# Designing a minibinder against SlyA, edit by edit

Our target was SlyA, a transcriptional regulator from Mycolicibacterium. The site was mostly helical, with a short stretch of strand and some loops alongside, and it mixed charged side chains with small alanines and hydrophobic leucines.

Here is the target sequence: MATAHPADPVIDRPETALGFLLNQAAVIVRDRTAAALAPLNLHPRVFGVLLLIGHQPGVTQTEASQRLRIDRTTMSQLVTDLSDRKLIKQAVSPDDRRNRRLQLTAQGSRTLRRAAALAEQVEHDVTAGLSRADTAALKSTLAQLLQSL

And here is the 72-residue helical minibinder we began with: SDFEFRSTLRGLSLLLSVVRNADPGDEENARDAREISAELKADVDAFAAKYGGENAEENKAAFRELSDAINS

Backbone model:
């Protein structure tokens, strides 16, 4: 048990640290989502990219990289993979060939719907030990935190 | 089954959003949107058949909203 003094940190133990809690929760959710999406050959990060494109057809690769906080090299690889699998298509602008606009194909749309349902089930299962109110508050508080950063 | 009903409804709404937000100026996008629209209409019918008796008034409102959105 830590004794109080002027420089005492907010963190009492590693398992109560905010960074530890967030990382542990994220790893668990990511791993379970990955298992759920495996039959679709989708990594959770790739699912996130599809979801963004579905909600914002014509989003540029640069905007997607910024919104999802994925570095540009990794995003380029993900876009290439999705295009090769015919889940998305890219529109080339004559004015900016390096900033392609992204859209789902028909197959991409079907895959997104299926993936969203599986991810929703994972979230439902992961939060089963929480009330609906606590789940909503958790999401809202995390969103508020991210907004302030 | 309330979770299943709502999850199915959200999945249909997601597809509708994709269709409604597709760029109409690209012939390939228009073809994809028509294909997905046809599938969406069939899936709404199946949804109505599966859940039509469970919560009739709420289900009717949900079907009407989806149908209106598809045809607009």
């Amino acid at each position: 048990m830590a004794t109080a003094h002027p420089a005492d940190p907010v963190i009492d133990r590693p398992e109560t640290a905010l960074g530890f809690l967030l990382n542990q929760a994220a790893v668990i959710v990511r791993d379970r989502t990955a298992a759920a999406l495996a039959p679709l050959n989708l990594h959770p990060r790739v699912f996130g990219v599809l979801l963004l494109i579905g909600h914002q057809p014509g989003v540029t690769q640069t905007e997607a990289s910024q919104r999802l906080r994925i570095d540009r090299t990794t995003m380029s690889q993900l876009v290439t993979d999705l295009s090769d699998r015919k889940l998305i298509k890219q529109a080339v602008s004559p004015d900016d060939r390096r900033n392609r606009r992204l859209q789902l194909t028909a197959q991409g749309s079907r895959t997104l719907r299926r993936a969203a349902a599986l991810a929703e089930q994972v979230e439902h299962d992961v939060t089963a030990g929480l009330s609906r109110a606590d789940t909503a508050a958790l999401k809202s508080t995390l969103a508020q935190l991210l907004q302030s950063l | 089954s309330d979770f299943e009903f709502r999850s199915t409804l959200r999945g249909l709404s997601l597809l509708l959003s994709v269709v409604r937000n597709a760029d109409p100026g690209d012939e390939e996008n228009a073809r994809d949107a028509r294909e997905i629209s046809a599938e969406l209409k069939a899936d709404v019918d199946a949804f109505a058949a599966k859940y039509g008796g469970e919560n009739a008034e709420e289900n009717k409102a949900a079907f009407r909203e989806l149908s209106d959105a598809i045809n607009s």

On the target, keep an eye on the helix carrying A106, R110, R113, A117 and E120, and on K89 in a nearby strand. All structures were modeled, so every effect on binding is a prediction, not a measurement. At each step, a script made an edit to the current lead, initially the starting design, and the result was compared with that lead.

## 1. T8I

We began in the binder's first helix with T8I, replacing a threonine that had no steady contact with the target. Predicted affinity fell sharply. The variant had no reliable placement on SlyA, and the contacts did not explain why this design responded so badly.

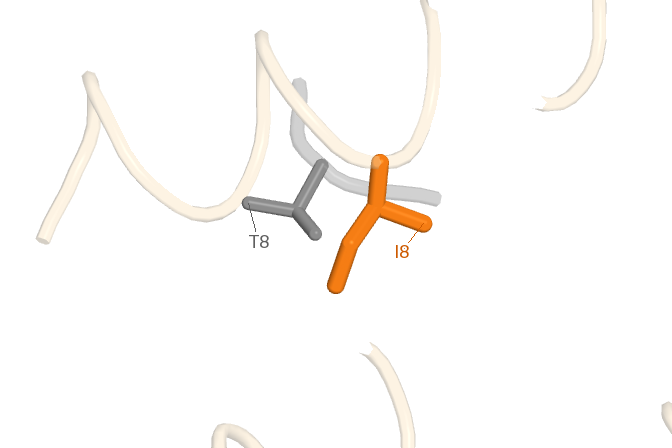
T8I is laid onto the earlier pose, with the old side chain gray and the new one orange; target residues, blue in these close-ups, are too distant to be drawn here. Throughout, dashed lines are the polar contacts of just the one model drawn; the discussion ignores those that don't recur across predictions.

## 2. S7D

Next door, S7D changed a serine that hydrogen-bonded to the target's E120. Predicted binding was greatly reduced, and no dependable complex emerged. Aspartate would bring a negative charge up to a glutamate, so repulsion was a likely cause.

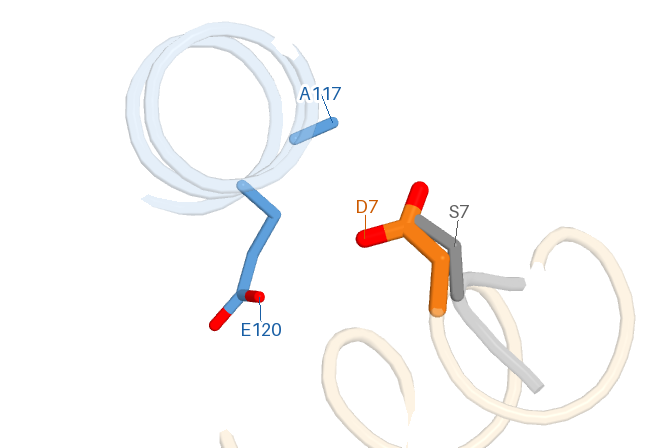
S7D is shown with the target's A117 and E120.

## 3. F3S

Near the start of the same helix, F3 rested against the target's E120, Q121 and H124. F3S was predicted to bind much worse, with its position on the target left uncertain. A small, polar serine probably could not cover the surface that the phenyl ring had covered.

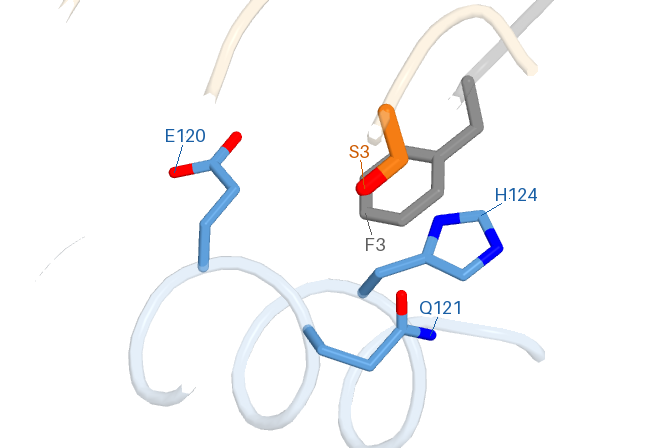
F3S is shown with the target's E120, Q121 and H124.

## 4. E39L

We then moved to the binder's second helix, where E39 formed a salt bridge with the target's R110. With E39L, predicted affinity decreased steeply, and the binder found no convincing pose. Leucine cannot pair with a charge, which plausibly left that arginine less well satisfied.

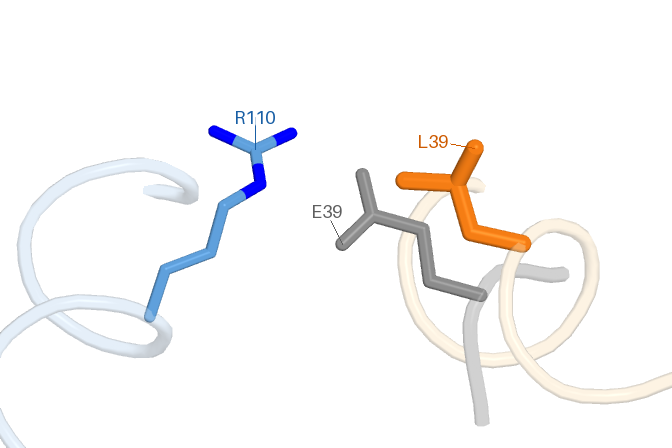
E39L is laid onto the earlier pose beside the target's R110.

## 5. F63Y

F63Y added a hydroxyl to a ring in the binder's third helix that made no lasting contact with SlyA. The edit was predicted to be harmful, and the binding arrangement became doubtful. Contacts offered no explanation, though the hydroxyl may have disturbed the binder's own packing.

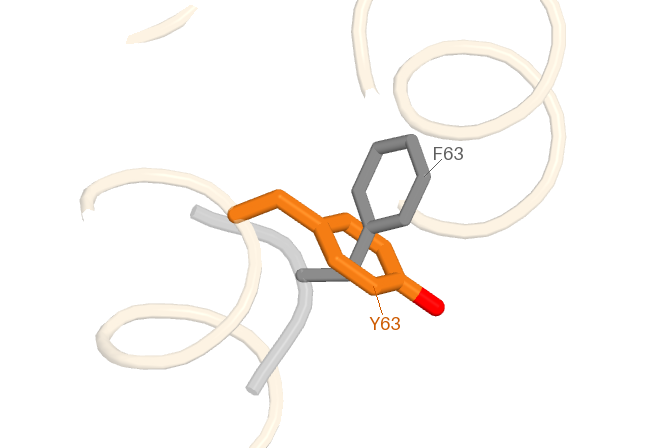
F63Y is shown with no target residue near enough to be drawn.

## 6. D43M

Back in the second helix, D43M replaced the salt-bridge partner of the target's R113. Predicted affinity fell a long way, and no trustworthy pose remained. Methionine is both neutral and longer than aspartate, so it probably failed to give this arginine a well-placed countercharge.

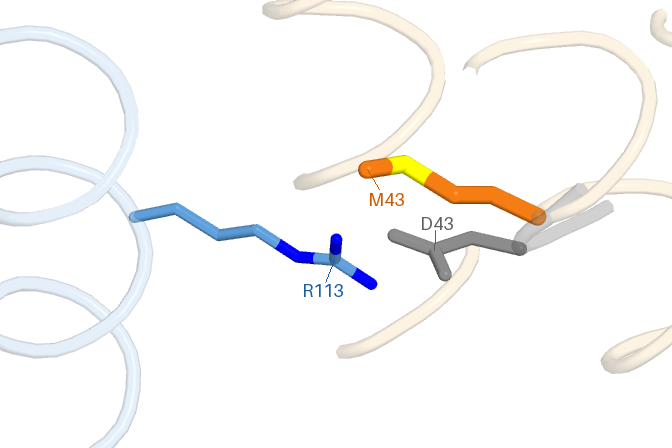
D43M is laid onto the earlier pose beside the target's R113.

## 7. F3M

F3M put a flexible hydrophobic chain in place of the binder's ring lying against the target's E120, Q121 and H124. Predicted binding was reduced, though less than with serine. Again the placement was unreliable. Methionine may have supplied some of the needed bulk without the ring's flat, rigid shape.

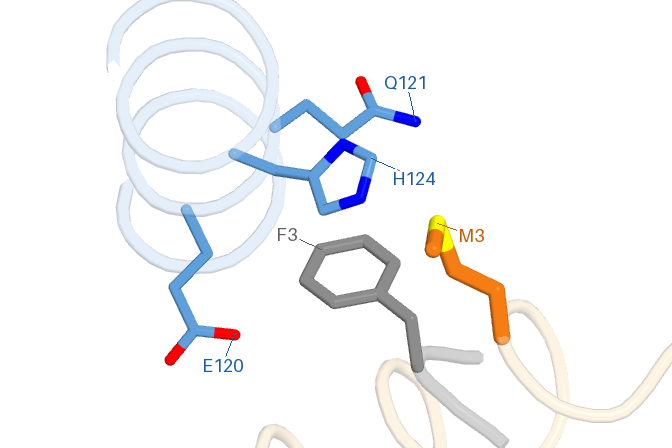
F3M is shown with the target's E120, Q121 and H124.

## 8. E28Y

E28, in the binder's second helix, only grazed the target's K89. E28Y brought a large decrease in predicted affinity and left no credible docking position. Even a glancing glutamate can attract a lysine, so the lost charge may have mattered, as may tyrosine's bulk.

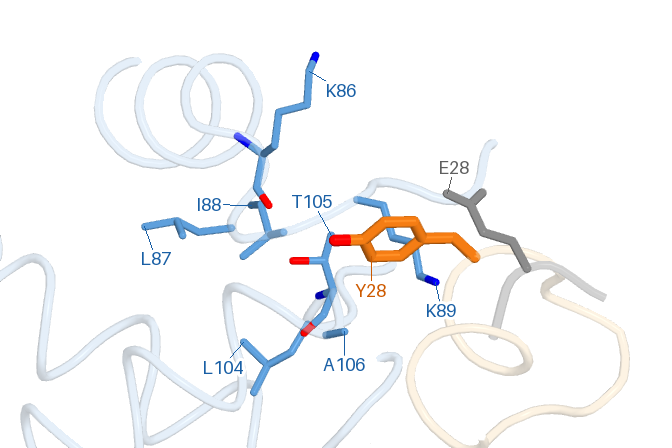
E28Y is laid onto the earlier pose among target residues including K86, K89 and L104.

## 9. N29W

The neighboring binder residue, N29, hydrogen-bonded to K89 and Q103 on the target's strands. N29W was predicted to bind worse, and it did not settle convincingly on the site. Tryptophan was probably too large to stand in for a compact amide in this polar spot.

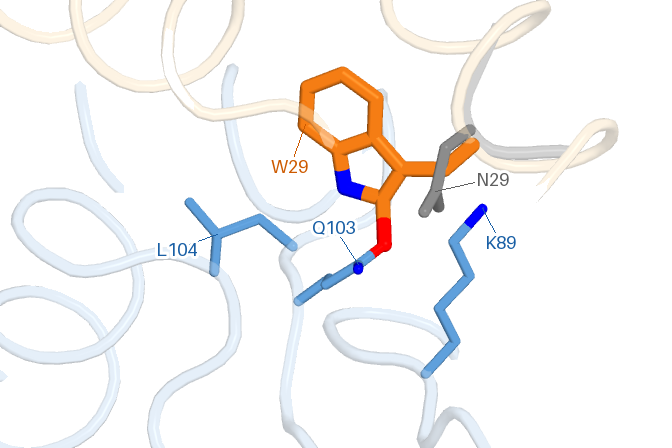
N29W is shown with the target's K89, Q103 and L104.

## 10. L12T

L12T altered a first-helix leucine that just brushed the target's R113. Predicted affinity decreased, and the pose became uncertain. So faint a contact hardly explained the result. Threonine is less hydrophobic and less suited to helices than leucine, so the cost may have arisen within the binder.

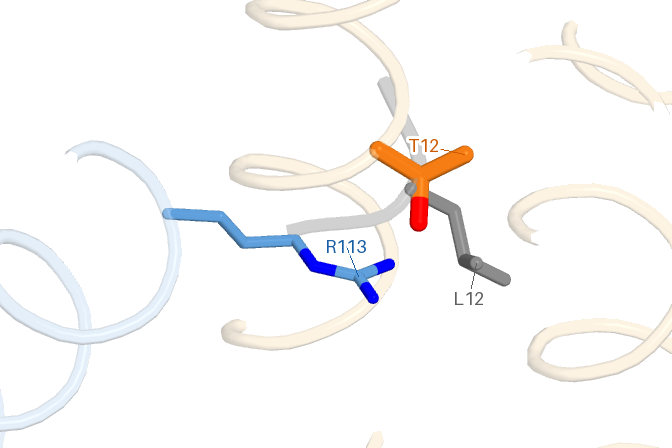
L12T is shown with the target's R113.

## 11. E28K

E28K reversed the charge of the binder's glutamate at the fringe of the target's K89. Predicted binding was strongly reduced, with no reliable complex to inspect. A lysine facing a lysine would be expected to repel it. Together with E28Y, this suggested that a negative charge was useful here.

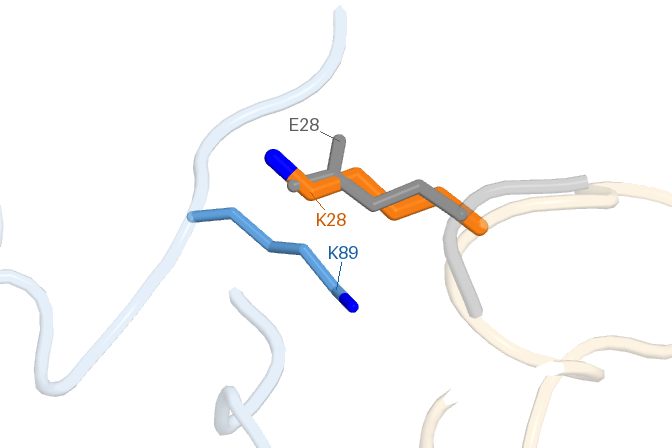
E28K is shown with the target's K89.

## 12. F3D

With F3D, a short acid replaced the binder's phenylalanine against the target's E120, Q121 and H124. Predicted affinity fell heavily, and the binder again lacked a dependable placement. Aspartate gave up the ring's surface and may also have repelled E120. Across these substitutions, position 3 appeared to want hydrophobic bulk.

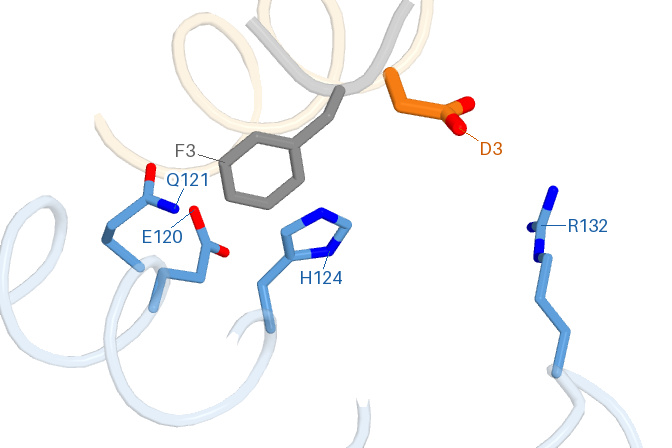
F3D is laid onto the earlier pose with the target's E120, Q121, H124 and R132.

## 13. A22I

A22I enlarged a residue in the loop between the binder's first and second helices, where alanine had no consistent target contact. Predicted binding was essentially unchanged. The isoleucine lightly touched the target's Q103, while the binder's E28 gained a salt bridge with K89 and its N29 lost the hydrogen bond to Q103. Those changes may have offset each other, and the starting design remained the current lead.

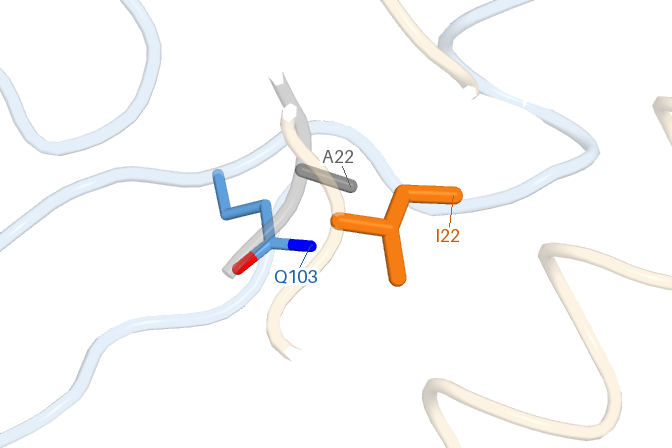
A22I is shown with the target's Q103.

## 14. D32Q

In the binder's second helix, D32 formed a salt bridge with the target's K89 and lay against T105 and A106. D32Q was predicted to be very harmful, and it yielded no believable pose. Glutamine removed the charge and lengthened the side chain, and either could have upset the fit.

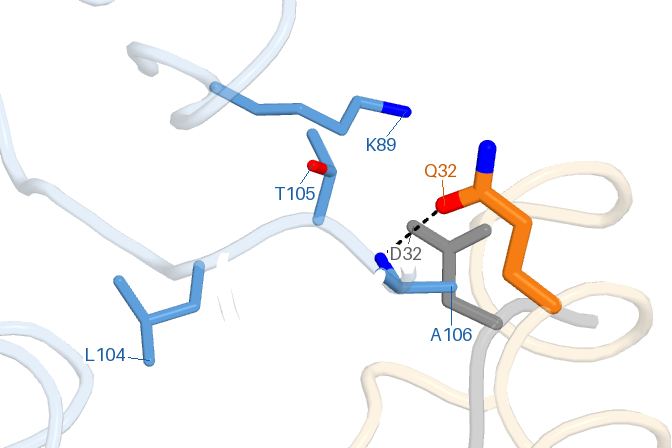
D32Q is shown with the target's K89, L104, T105 and A106.

## 15. S7N

S7N put a neutral amide where the binder's serine hydrogen-bonded to the target's E120. Predicted affinity increased, and this variant became the current lead.

N7 nestled against the target's A117 and hydrogen-bonded to its backbone. Elsewhere, the binder's E28 gained a salt bridge with K89 and its I36 met R110, while N29 lost its hydrogen bonds to K89 and Q103. Compare this with S7D. Asparagine is nearly the same size as aspartate, but it can donate hydrogen bonds and carries no charge to repel E120, which probably explained the difference.

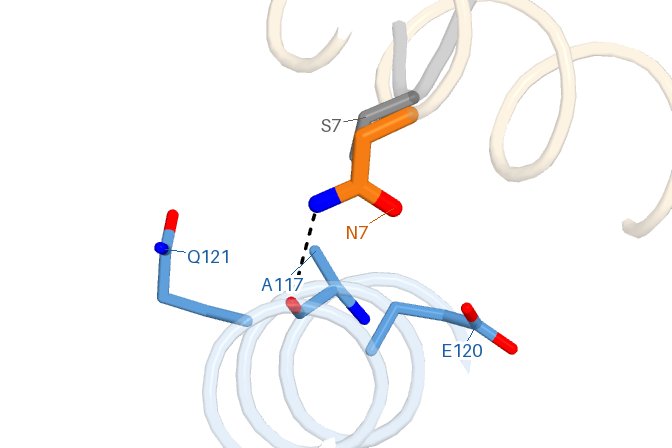
S7N is shown with the target's A117, E120 and Q121.

## 16. T8I

T8I came up again, this time with S7N in place. In the starting design, the threonine had made no steady target contact. Now predicted affinity rose sharply, and S7N/T8I became the current lead.

I8 itself only skimmed the target's R113, but the binder shifted on the site. Its N7 gave up the hydrogen bond to A117 and engaged R113 instead, with the backbones of both residues taking part. Its F3 moved off H124 and onto A117, and its R6 no longer sat near the like-charged R132 of the target. The gain probably came from this repositioning more than from isoleucine's own contact. Since the same edit was predicted to be very harmful in step 1, its benefit evidently depended on S7N.

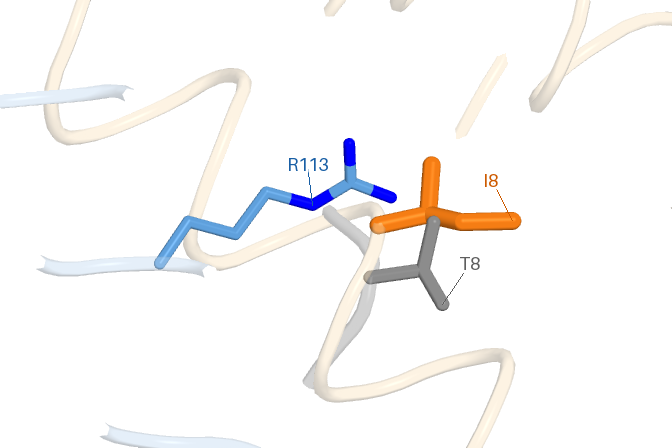
T8I is shown with the target's R113, with the old binder laid onto the new pose.

## 17. D43E

D43E kept the charge but added a methylene to the binder's aspartate paired with the target's R113. The variant was predicted to bind far worse and was set aside. E43 still formed the salt bridge, but N7 lost hydrogen bonds to R113, and F3 lost its contact with A117. The longer acid may have held the arginine out of position for N7. Charge alone was apparently not enough.

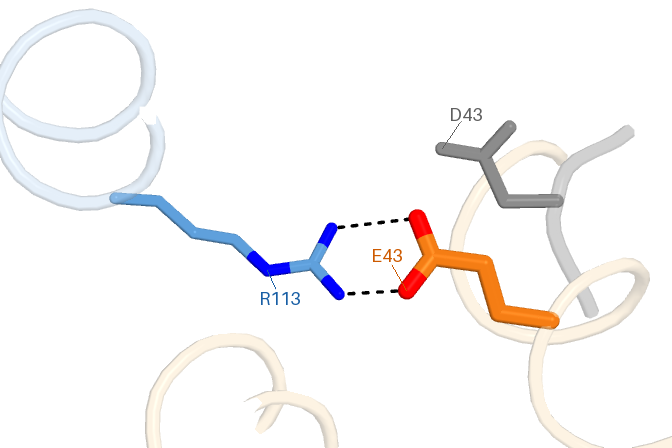
D43E is shown with the target's R113.

## 18. I36V

I36V trimmed a methyl group from the second-helix isoleucine that lay against the target's A106, Q107 and R110. The edit was predicted to be harmless, with no clear gain. V36 retained A106 and R110 but not Q107, and the binder's F3 lost touch with A117. Valine probably preserved enough of the packing. The current lead kept its isoleucine.

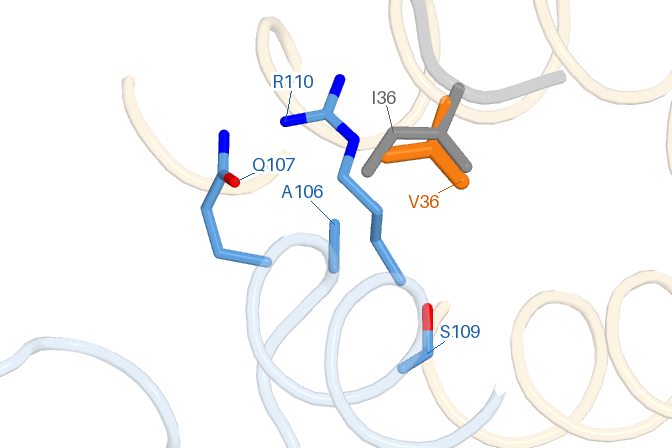
I36V is shown with the target's A106, Q107, S109 and R110.

## What the predictions favor against SlyA

The best design overall was S7N/T8I, which had a confidently modeled interface and was predicted to bind far better than the start.

Here is its sequence: SDFEFRNILRGLSLLLSVVRNADPGDEENARDAREISAELKADVDAFAAKYGGENAEENKAAFRELSDAINS

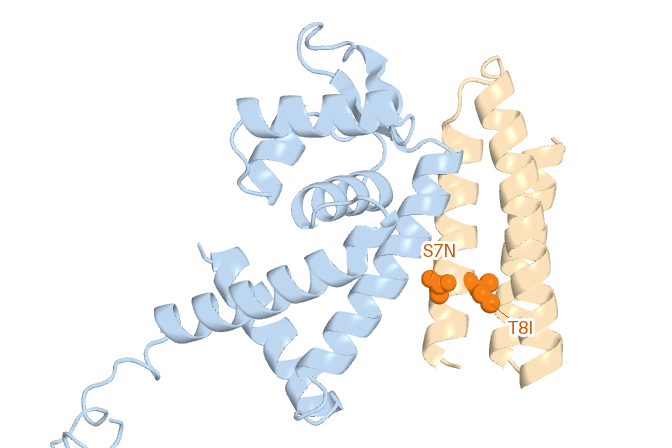
The whole final complex is shown with the target pale blue, the binder pale orange and the side chains that differ from the start as orange spheres.

So what does this target want? On the binder's first helix, the predictions favor an aromatic ring at position 3, against the target's A117 and E120, and asparagine at 7, hydrogen-bonding to R113. They favor isoleucine at 8, but only alongside that asparagine. In the final model, the binder's R6 and R10 also paired with E120, and L14, L15 and V18 supplied hydrophobic packing, though none of these was edited.

On the second helix, the predictions favor acids facing the target's basic residues. The binder's E39, joined by the untested E35, paired with R110. Position 43 needed the short reach of aspartate toward R113. E28 ended up paired with K86, while D26 in the preceding loop took K89. D32 and N29 also looked worth keeping, although they were tested only before the pose shifted. Between these polar contacts, position 36 accepted isoleucine or valine.

The predictions argue against shrinking F3, putting an acid at 7, placing bulky rings at 28 or 29, and neutralizing or reversing the tested acids. They also discourage L12T and F63Y, despite little or no target contact at those positions. And as T8I showed, the predicted value of an edit can depend on the residue next to it.